User: Which surface of this PadR family transcriptional regulator does the nanobody cover?

Target sequence: MARRLEDLRGSLDLVILKTLSLAPTHGWGIGQRIRQMSSGVLEVNQGSLYPALQRLEKQGLIRSDWGTTDNNRRARYYRLTPSGRRALGDEIDSWERFAEGLGAVLRST

Starting nanobody: QLQLVESGGGLVQAGGSMRLSCAASRNIVLYTIGWHRQAPGKQRELVAKIYFDDIYYADSVKGRFTISRDNTKNTVYLQMNSLKVEDTAVYYCAATGPFGGIRQWGQGTQVTVSS

Modelled complex:
């Protein structure tokens, strides 16, 4: 069952930053990439995605420019800024440690 | 390791103003930062919280308290105006991580409002 990320606002923002750290991505493609990277476990409502992008850009964590998609259409591409990369870096290790700890508890016999 | 340090508390007369600071030891831009307070004999209660531009205030402080943040200093502020005796409490800063749940509390700062 796919988990909707908008229920956990900070988690949506973090996952968007991670997605953009790997490559610049156009707006509607970010949600698809998150679903792909999570093997279908995570899902993003498009109505929640753009407010999150606006929030992140206003704070200077991401930046947008116009570009062309693989289908030769105009799209607004988002990319991580140096500030966004710093914010992301501090949290990746913490998240990995948390997830491993949770998994260990759940696997305990 | 995230640490939170509150400062700015003290004694103030009713009707006065005071500003509390919560300084974080690392980047907190993806954290929801909240101010909680605990009066003697009462349970700790949420007073205000901030995530980016999303701000919440408890009804008891709305219009009198203002929460703000300065991410360049990893600091969140609580401006308290028109203070009342019932605002007397230990004020705690708390950081809620991206996955929910409070990840860290500060040690607290005492605010005493005298009539």
């Amino acid at each position: 069952m796919a988990r909707r990320l908008e229920d956990l606002r900070g988690s949506l923002d973090l996952v968007i930053l991670k997605t953009l750290s790997l490559a610049p991505t156009h707006g509607w493609g970010i949600g698809q990439r998150i679903r792909q990277m999570s093997s279908g476990v995570l899902e993003v409502n498009q109505g929640s995605l753009y407010p999150a992008l606006q929030r992140l850009e206003k704070q200077g964590l991401i930046r947008s420019d116009w570009g062309t998609t693989d289908n030769n259409r105009r799209a607004r591409y988002y990319r991580l800024t140096p500030s966004g990369r710093r914010a992301l870096g501090d949290e990746i290790d913490s998240w990995e440690r948390f997830a491993e700890g949770l998994g260990a508890v759940l696997r305990s016999t | 390791q995230l640490q939170l340090v509150e400062s700015g508390g003290g004694l103030v007369q009713a009707g006065g103003s005071m500003r509390l600071s919560c300084a974080a030891s690392r980047n907190i831009v993806l954290y929801t930062i909240g101010w909680h307070r605990q009066a003697p004999g009462k349970q700790r209660e949420l007073v205000a919280k901030i995530y980016f531009d999303d701000i919440y205030y408890a009804d008891s402080v709305k219009g009198r308290f203002t929460i703000s943040r300065d991410n360049t200093k990893n600091t969140v502020y609580l401006q308290m105006n028109s203070l009342k005796v019932e605002d007397t409490a230990v004020y705690y800063c708390a950081a809620t991580g991206p996955f929910g749940g409070i990840r860290q509390w500060g040690q607290g700062t005492q605010v005493t409002v005298s009539s």

Advisor: It covers a mostly helical surface where leucines and aromatic residues lie among charged side chains. Every structure here is modelled, and every verdict on binding is a prediction drawn from those models rather than a measurement. Numbering runs sequentially along each chain, without an antibody scheme.

User: What does Phe52Ile do in the binder's CDR2?

Advisor: Phe52 rests against target Arg55, Leu56, Gln59 and Leu61. The design ranks lower than the start, our baseline. No reliable pose emerges, but isoleucine may be too small to span that patch.

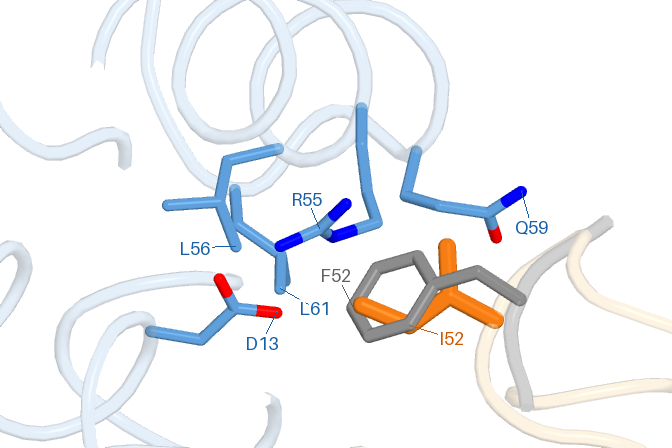
Phe52Ile beside target Arg55, Leu56, Gln59 and Leu61, with the old side chain gray, the new one orange and target residues blue. The close-ups each come from a single predicted structure, whose polar contacts are dashed; the text counts only contacts that most of the models share.

User: What about Leu30Ser with Tyr31Arg, in CDR1?

Advisor: Leu30 contacts target Leu17, while Tyr31 lies against target Glu91 and hydrogen-bonds to it. The pair is predicted to be deleterious. Its placement is uncertain; lost hydrophobic contact could contribute, but neither substitution is isolated.

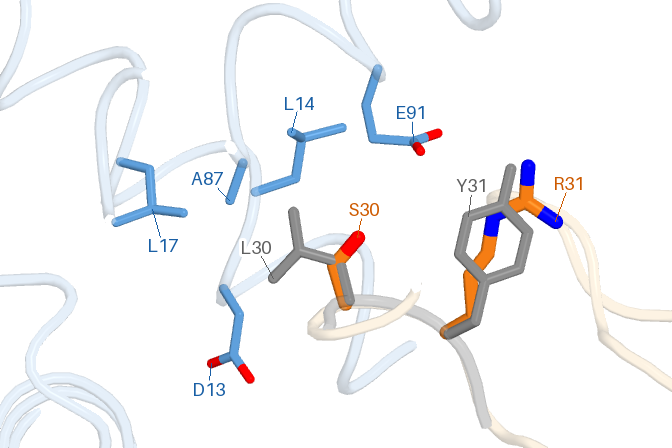
Leu30Ser and Tyr31Arg overlaid on the baseline pose, near target Leu17 and Glu91.

User: And Arg26Gly, in the same loop?

Advisor: Arg26 forms a salt bridge with target Glu91 and a hydrogen bond to the target's Asp90 backbone. The substitution is predicted to be neutral, so the baseline stays. Glycine makes no lasting contact, though binder Phe99 gains one with target Ser11, perhaps compensating.

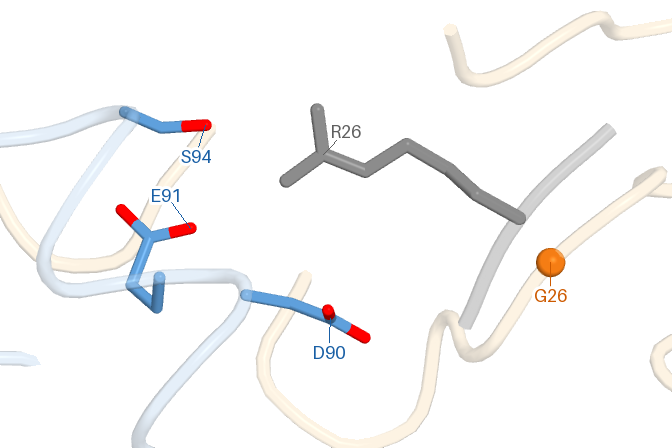
Arg26Gly near target Asp90, Glu91 and Ser94.

User: How does Tyr51Phe fare in CDR2?

Advisor: Tyr51 sits against target Arg9, Gly10, Asp13 and Arg55, hydrogen-bonding to the aspartate. This design is predicted to bind more weakly. It has no dependable pose, but removing only the hydroxyl suggests that the hydrogen bond matters.

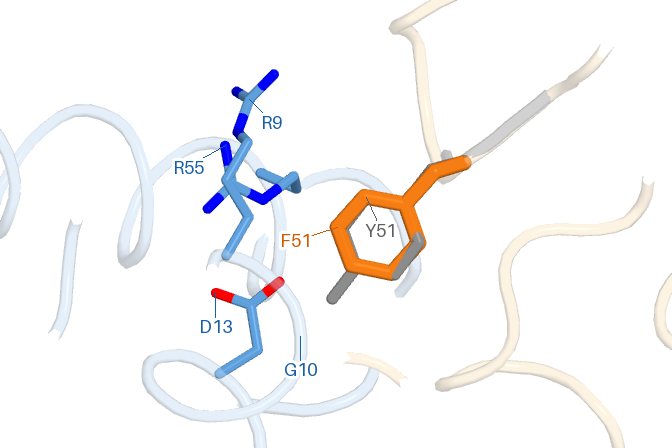
Tyr51Phe overlaid on the baseline pose, near target Arg9, Asp13 and Arg55.

User: And Tyr51Asn?

Advisor: Replacing the same tyrosine, with the same contacts, again ranks lower. The pose is unresolved. Asparagine can donate hydrogen bonds, but probably lacks the ring's reach and packing surface.

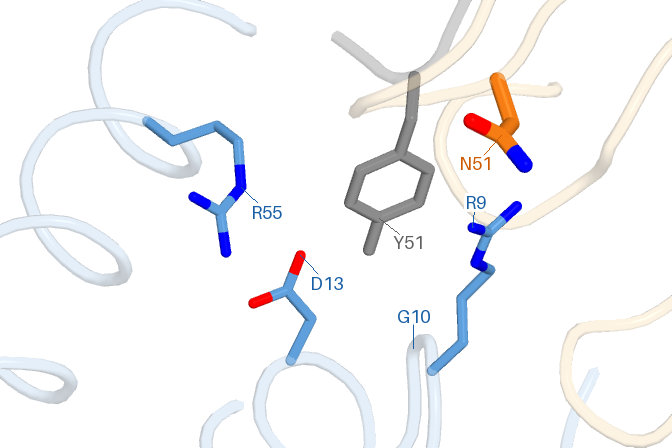
Tyr51Asn near target Arg9, Gly10, Asp13 and Arg55.

User: What happens with Asn27Arg and Tyr31Asn in CDR1?

Advisor: Asn27 only grazes target Ala87 and Asp90, and Tyr31 engages target Glu91. The design ranks far higher and becomes the baseline. Arg27 forms a salt bridge with target Asp90 and lies against target Arg86 despite their like charges, while Asn31 keeps the hydrogen bond to Glu91. Binder Arg26 adds a hydrogen bond to target Ser94, as binder Arg103 loses its own. Better pairing with this acidic stretch is a plausible cause, though the credit belongs to both substitutions together.

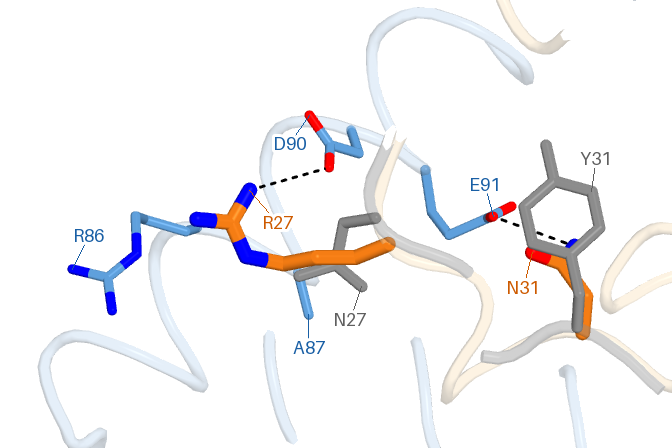
Asn27Arg and Tyr31Asn near target Arg86, Ala87, Asp90 and Glu91.

User: From there, what does Asp54Trp do in CDR2?

Advisor: Asp54 makes a salt bridge with target Arg9. Replacing it is predicted to be deleterious. Tryptophan leans on target Arg9 and Arg55, which apparently does not repay the lost charge pairing.

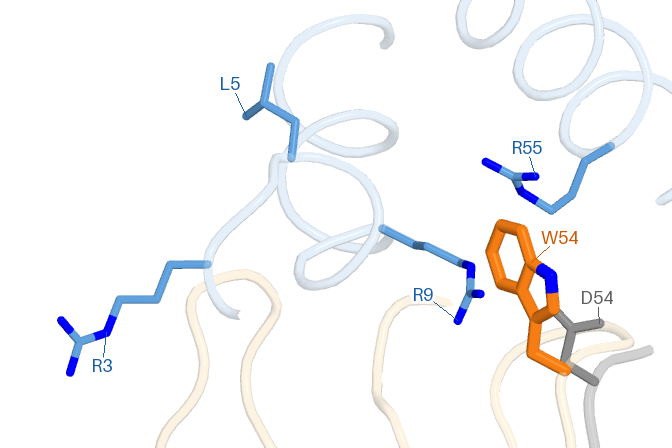
Asp54Trp near target Arg9 and Arg55.

User: How about Tyr51Arg with Ile55Thr, also in CDR2?

Advisor: Tyr51 touches target Arg9 and Gly10 and hydrogen-bonds to Asp13; binder Ile55 has no stable partner. The pair ranks far lower. Arg51 forms a salt bridge with target Asp13 but approaches target Arg55, so repulsion may offset the attraction. Thr55 stays unengaged, although an indirect effect is possible.

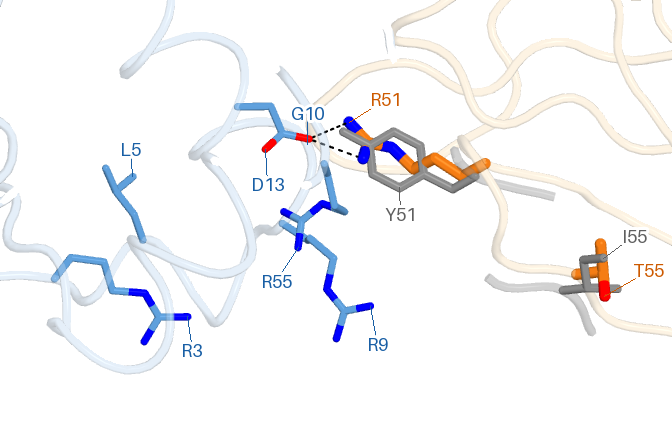
Tyr51Arg and Ile55Thr near target Arg9, Asp13 and Arg55.

User: And Leu30Gly in CDR1 with Ile55Pro in CDR2?

Advisor: Leu30 now nestles against target Leu17, Ala87 and Glu91, while Ile55 has no regular contact. Predicted binding is much weaker. No trustworthy pose is available; the missing leucine, an altered loop shape or both could be responsible.

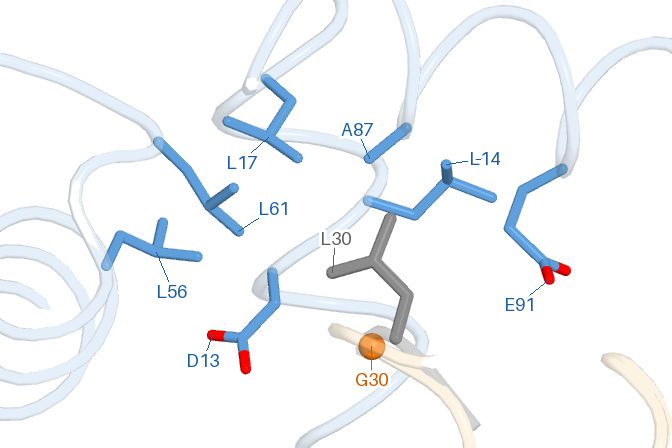
Leu30Gly overlaid on the baseline pose, near target Leu17, Ala87 and Glu91.

User: What does Arg103Leu do in CDR3?

Advisor: Arg103 rests on target Phe98. The design ranks about level and is not carried forward. Leucine just brushes target Glu91, and the backbone of binder Pro98 regains a hydrogen bond to target Ser11. The arginine seems dispensable.

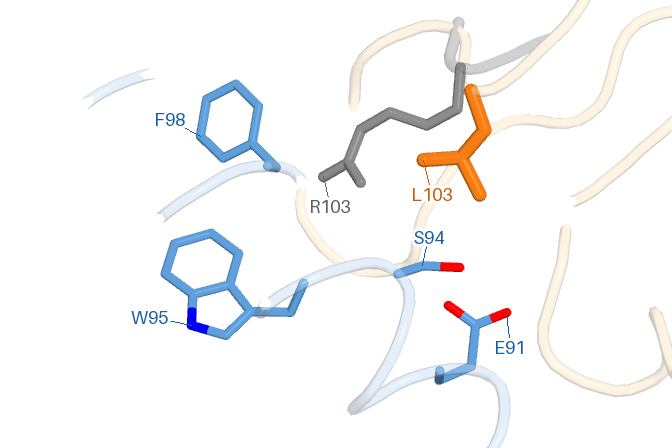
Arg103Leu near target Glu91 and Phe98.

User: What about Leu30Val in CDR1?

Advisor: Leu30 contacts target Leu17, Ala87 and Glu91. Shortening it is predicted to be strongly deleterious. Valine keeps Glu91 but otherwise meets target Gly10, Asp13 and Leu14, and binder Arg27 loses its salt bridge to target Asp90. Leucine's length probably holds the loop in register.

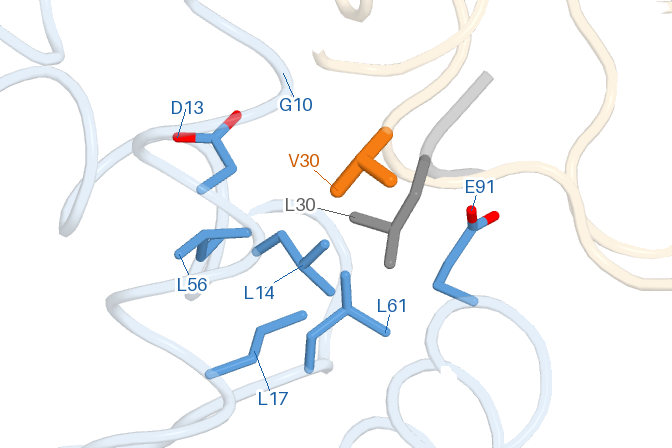
Leu30Val near target Asp13, Leu14, Leu17 and Glu91.

User: And Val29Thr in CDR1 with Lys49Gln in CDR2?

Advisor: Val29 lies against target Gln59 and Leu61; binder Lys49 has no consistent partner. This design ranks lower. Thr29 only skims those residues, Gln49 remains unengaged, and binder Arg26 loses its bond to target Ser94. A hydroxyl may suit that patch poorly, but the two effects cannot be separated.

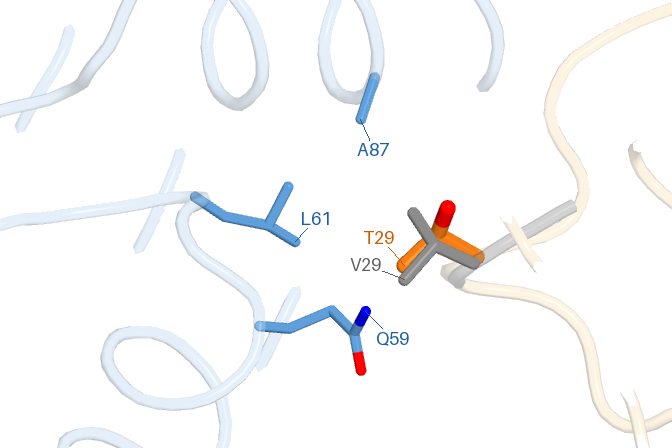
Val29Thr near target Gln59 and Leu61.

User: How does Gly100His fare in CDR3?

Advisor: Gly100 makes no persistent target contact. The substitution is predicted to be beneficial and joins the baseline. Histidine only grazes target Leu8, but binder Pro98 gains a backbone hydrogen bond to target Ser11, and binder Ile102 replaces Arg103 against target Phe98. The benefit may come from the loop settling differently.

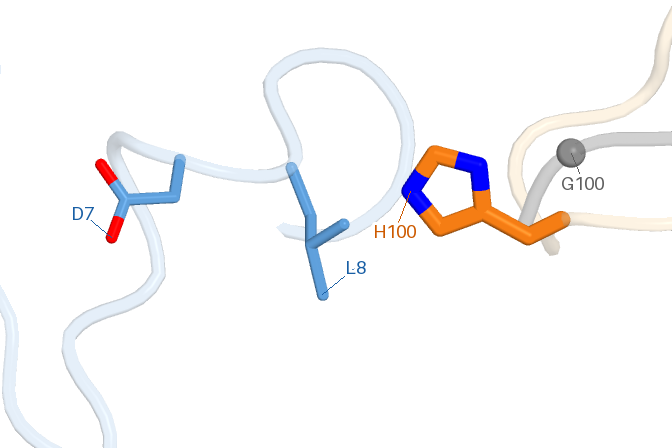
Gly100His near target Asp7 and Leu8.

User: What about Arg26Tyr in CDR1 with Pro98Thr in CDR3?

Advisor: Arg26 engages target Asp90, Glu91 and Ser94, while Pro98 meets target Gly10, Ser11, Leu14 and Glu91. The design is predicted to bind far more weakly. Tyr26 finds no stable partner, although Thr98 and binder Arg103 form new polar contacts with target Glu91. Losing arginine's network, proline's rigidity or both may outweigh those gains.

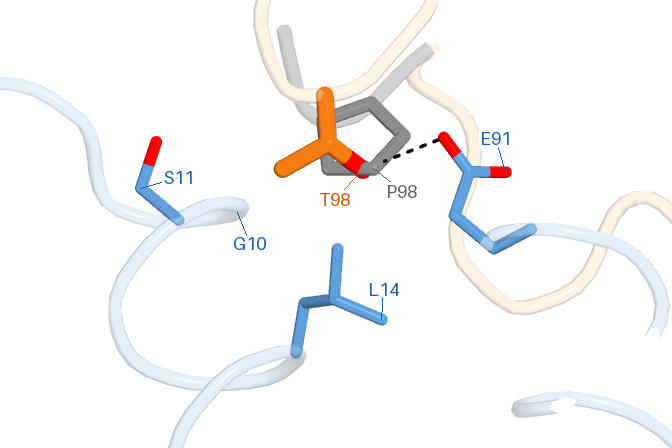
Pro98Thr near target Gly10, Ser11, Leu14 and Glu91.

User: And Gly101Ile in CDR3?

Advisor: Gly101 has no settled contact with the target. The change is predicted to be neutral, leaving the baseline as it is. Isoleucine reaches target Phe98, perhaps adding little because binder Ile102 already touches that ring.

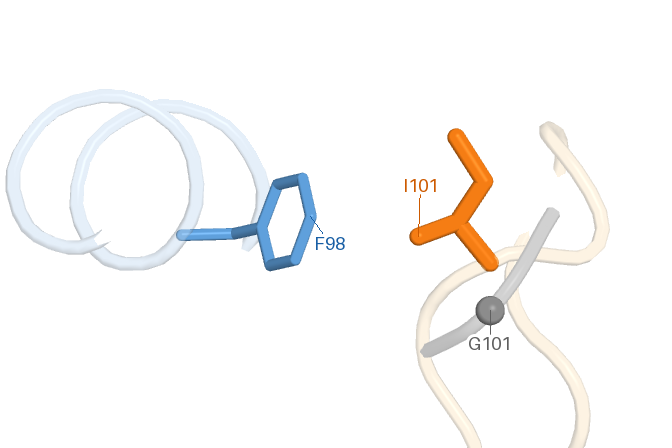
Gly101Ile near target Phe98.

User: What does Gly97Leu do in that loop?

Advisor: Gly97 lightly touches target Glu91. The design ranks higher and becomes the baseline. Leucine's contact is just as faint, so it does not explain the result. Elsewhere, binder Arg27 gains contacts with target Ala87 and Asp90, and binder Tyr51 with target Arg55, while binder Pro98 loses target Gly10 and Ser11. A less flexible loop might reseat the binder.

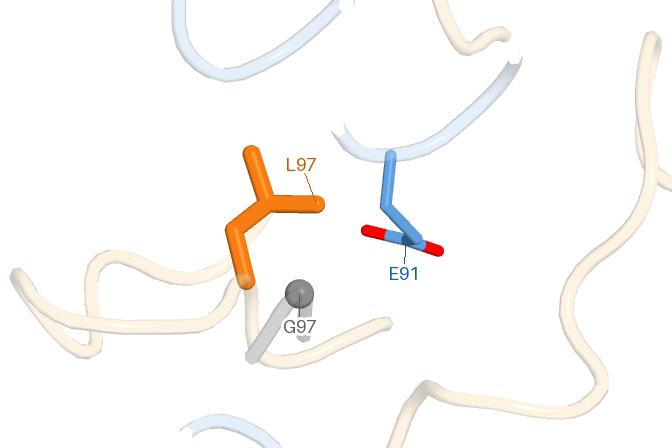
Gly97Leu near target Glu91.

User: How about Arg26Thr in CDR1?

Advisor: Arg26 lies against target Asp90, pairs with Glu91 and hydrogen-bonds to Ser94. With threonine, the design ranks far lower. The short, uncharged side chain merely brushes Asp90. Since glycine is tolerated here in the starting design, arginine's value probably depends on the surrounding substitutions.

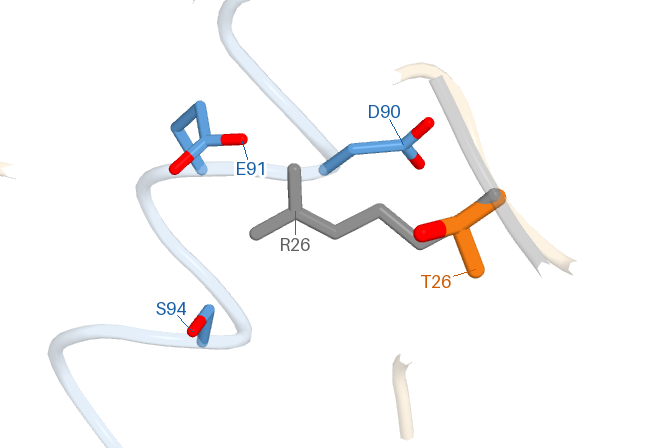
Arg26Thr near target Asp90, Glu91 and Ser94.

User: And Arg26Gln with Asn31Arg, both in CDR1?

Advisor: Arg26 has those same contacts, and Asn31 hydrogen-bonds to target Glu91. Together the substitutions are predicted to be strongly deleterious. Gln26 holds no lasting contact, while Arg31 takes up the bonds to target Glu91 and Ser94, and binder Arg27 loses its backbone hydrogen bond with target Asp90. The arginine's placement seems to matter, though neither change is isolated.

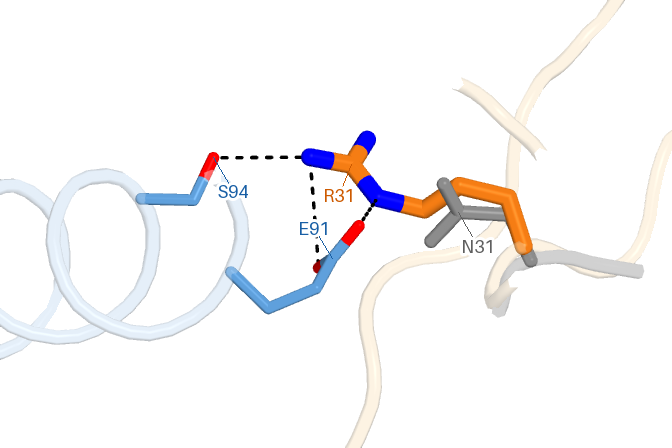
Asn31Arg near target Glu91 and Ser94.

User: Which design ranks highest overall?

Advisor: The one carrying Asn27Arg, Tyr31Asn, Gly97Leu and Gly100His. It is predicted to bind far more tightly than the start, with a confidently modelled interface.

Its sequence: QLQLVESGGGLVQAGGSMRLSCAASRRIVLNTIGWHRQAPGKQRELVAKIYFDDIYYADSVKGRFTISRDNTKNTVYLQMNSLKVEDTAVYYCAATLPFHGIRQWGQGTQVTVSS

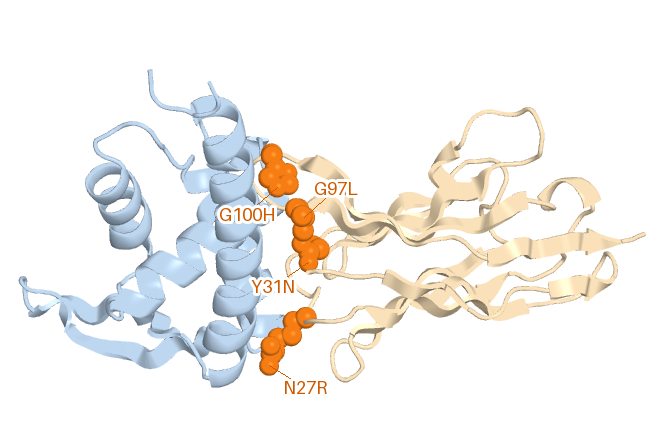
The whole final complex, with the target pale blue, the binder pale orange and side chains that differ from the start as orange spheres.

User: So what does this target want from a binder?

Advisor: In CDR1, the predictions favor arginines at 26 and 27 facing target Glu91 and Asp90, accompanied by a hydrogen-bonding Asn31. They also favor hydrophobic Val29 and Leu30 against target Leu61 and Leu17.

In CDR2, they favor Tyr51 with both ring and hydroxyl at target Asp13, aromatic Phe52 over target Leu56 and Leu61, and an acidic residue at 54 opposite target Arg9.

In CDR3, they prefer leucine at 97 and histidine at 100 to glycine. In the final model, binder Pro98, Phe99, His100 and Ile102 cover the hydrophobic patch formed by target Leu14, Val15, Trp95 and Phe98, while binder positions 101 and 103 show some tolerance.

The predictions argue against shortening binder Leu30, replacing the CDR2 aromatics at 51 and 52, trading the charge at 54 for bulk, or removing Arg26 once the other favored residues are in place.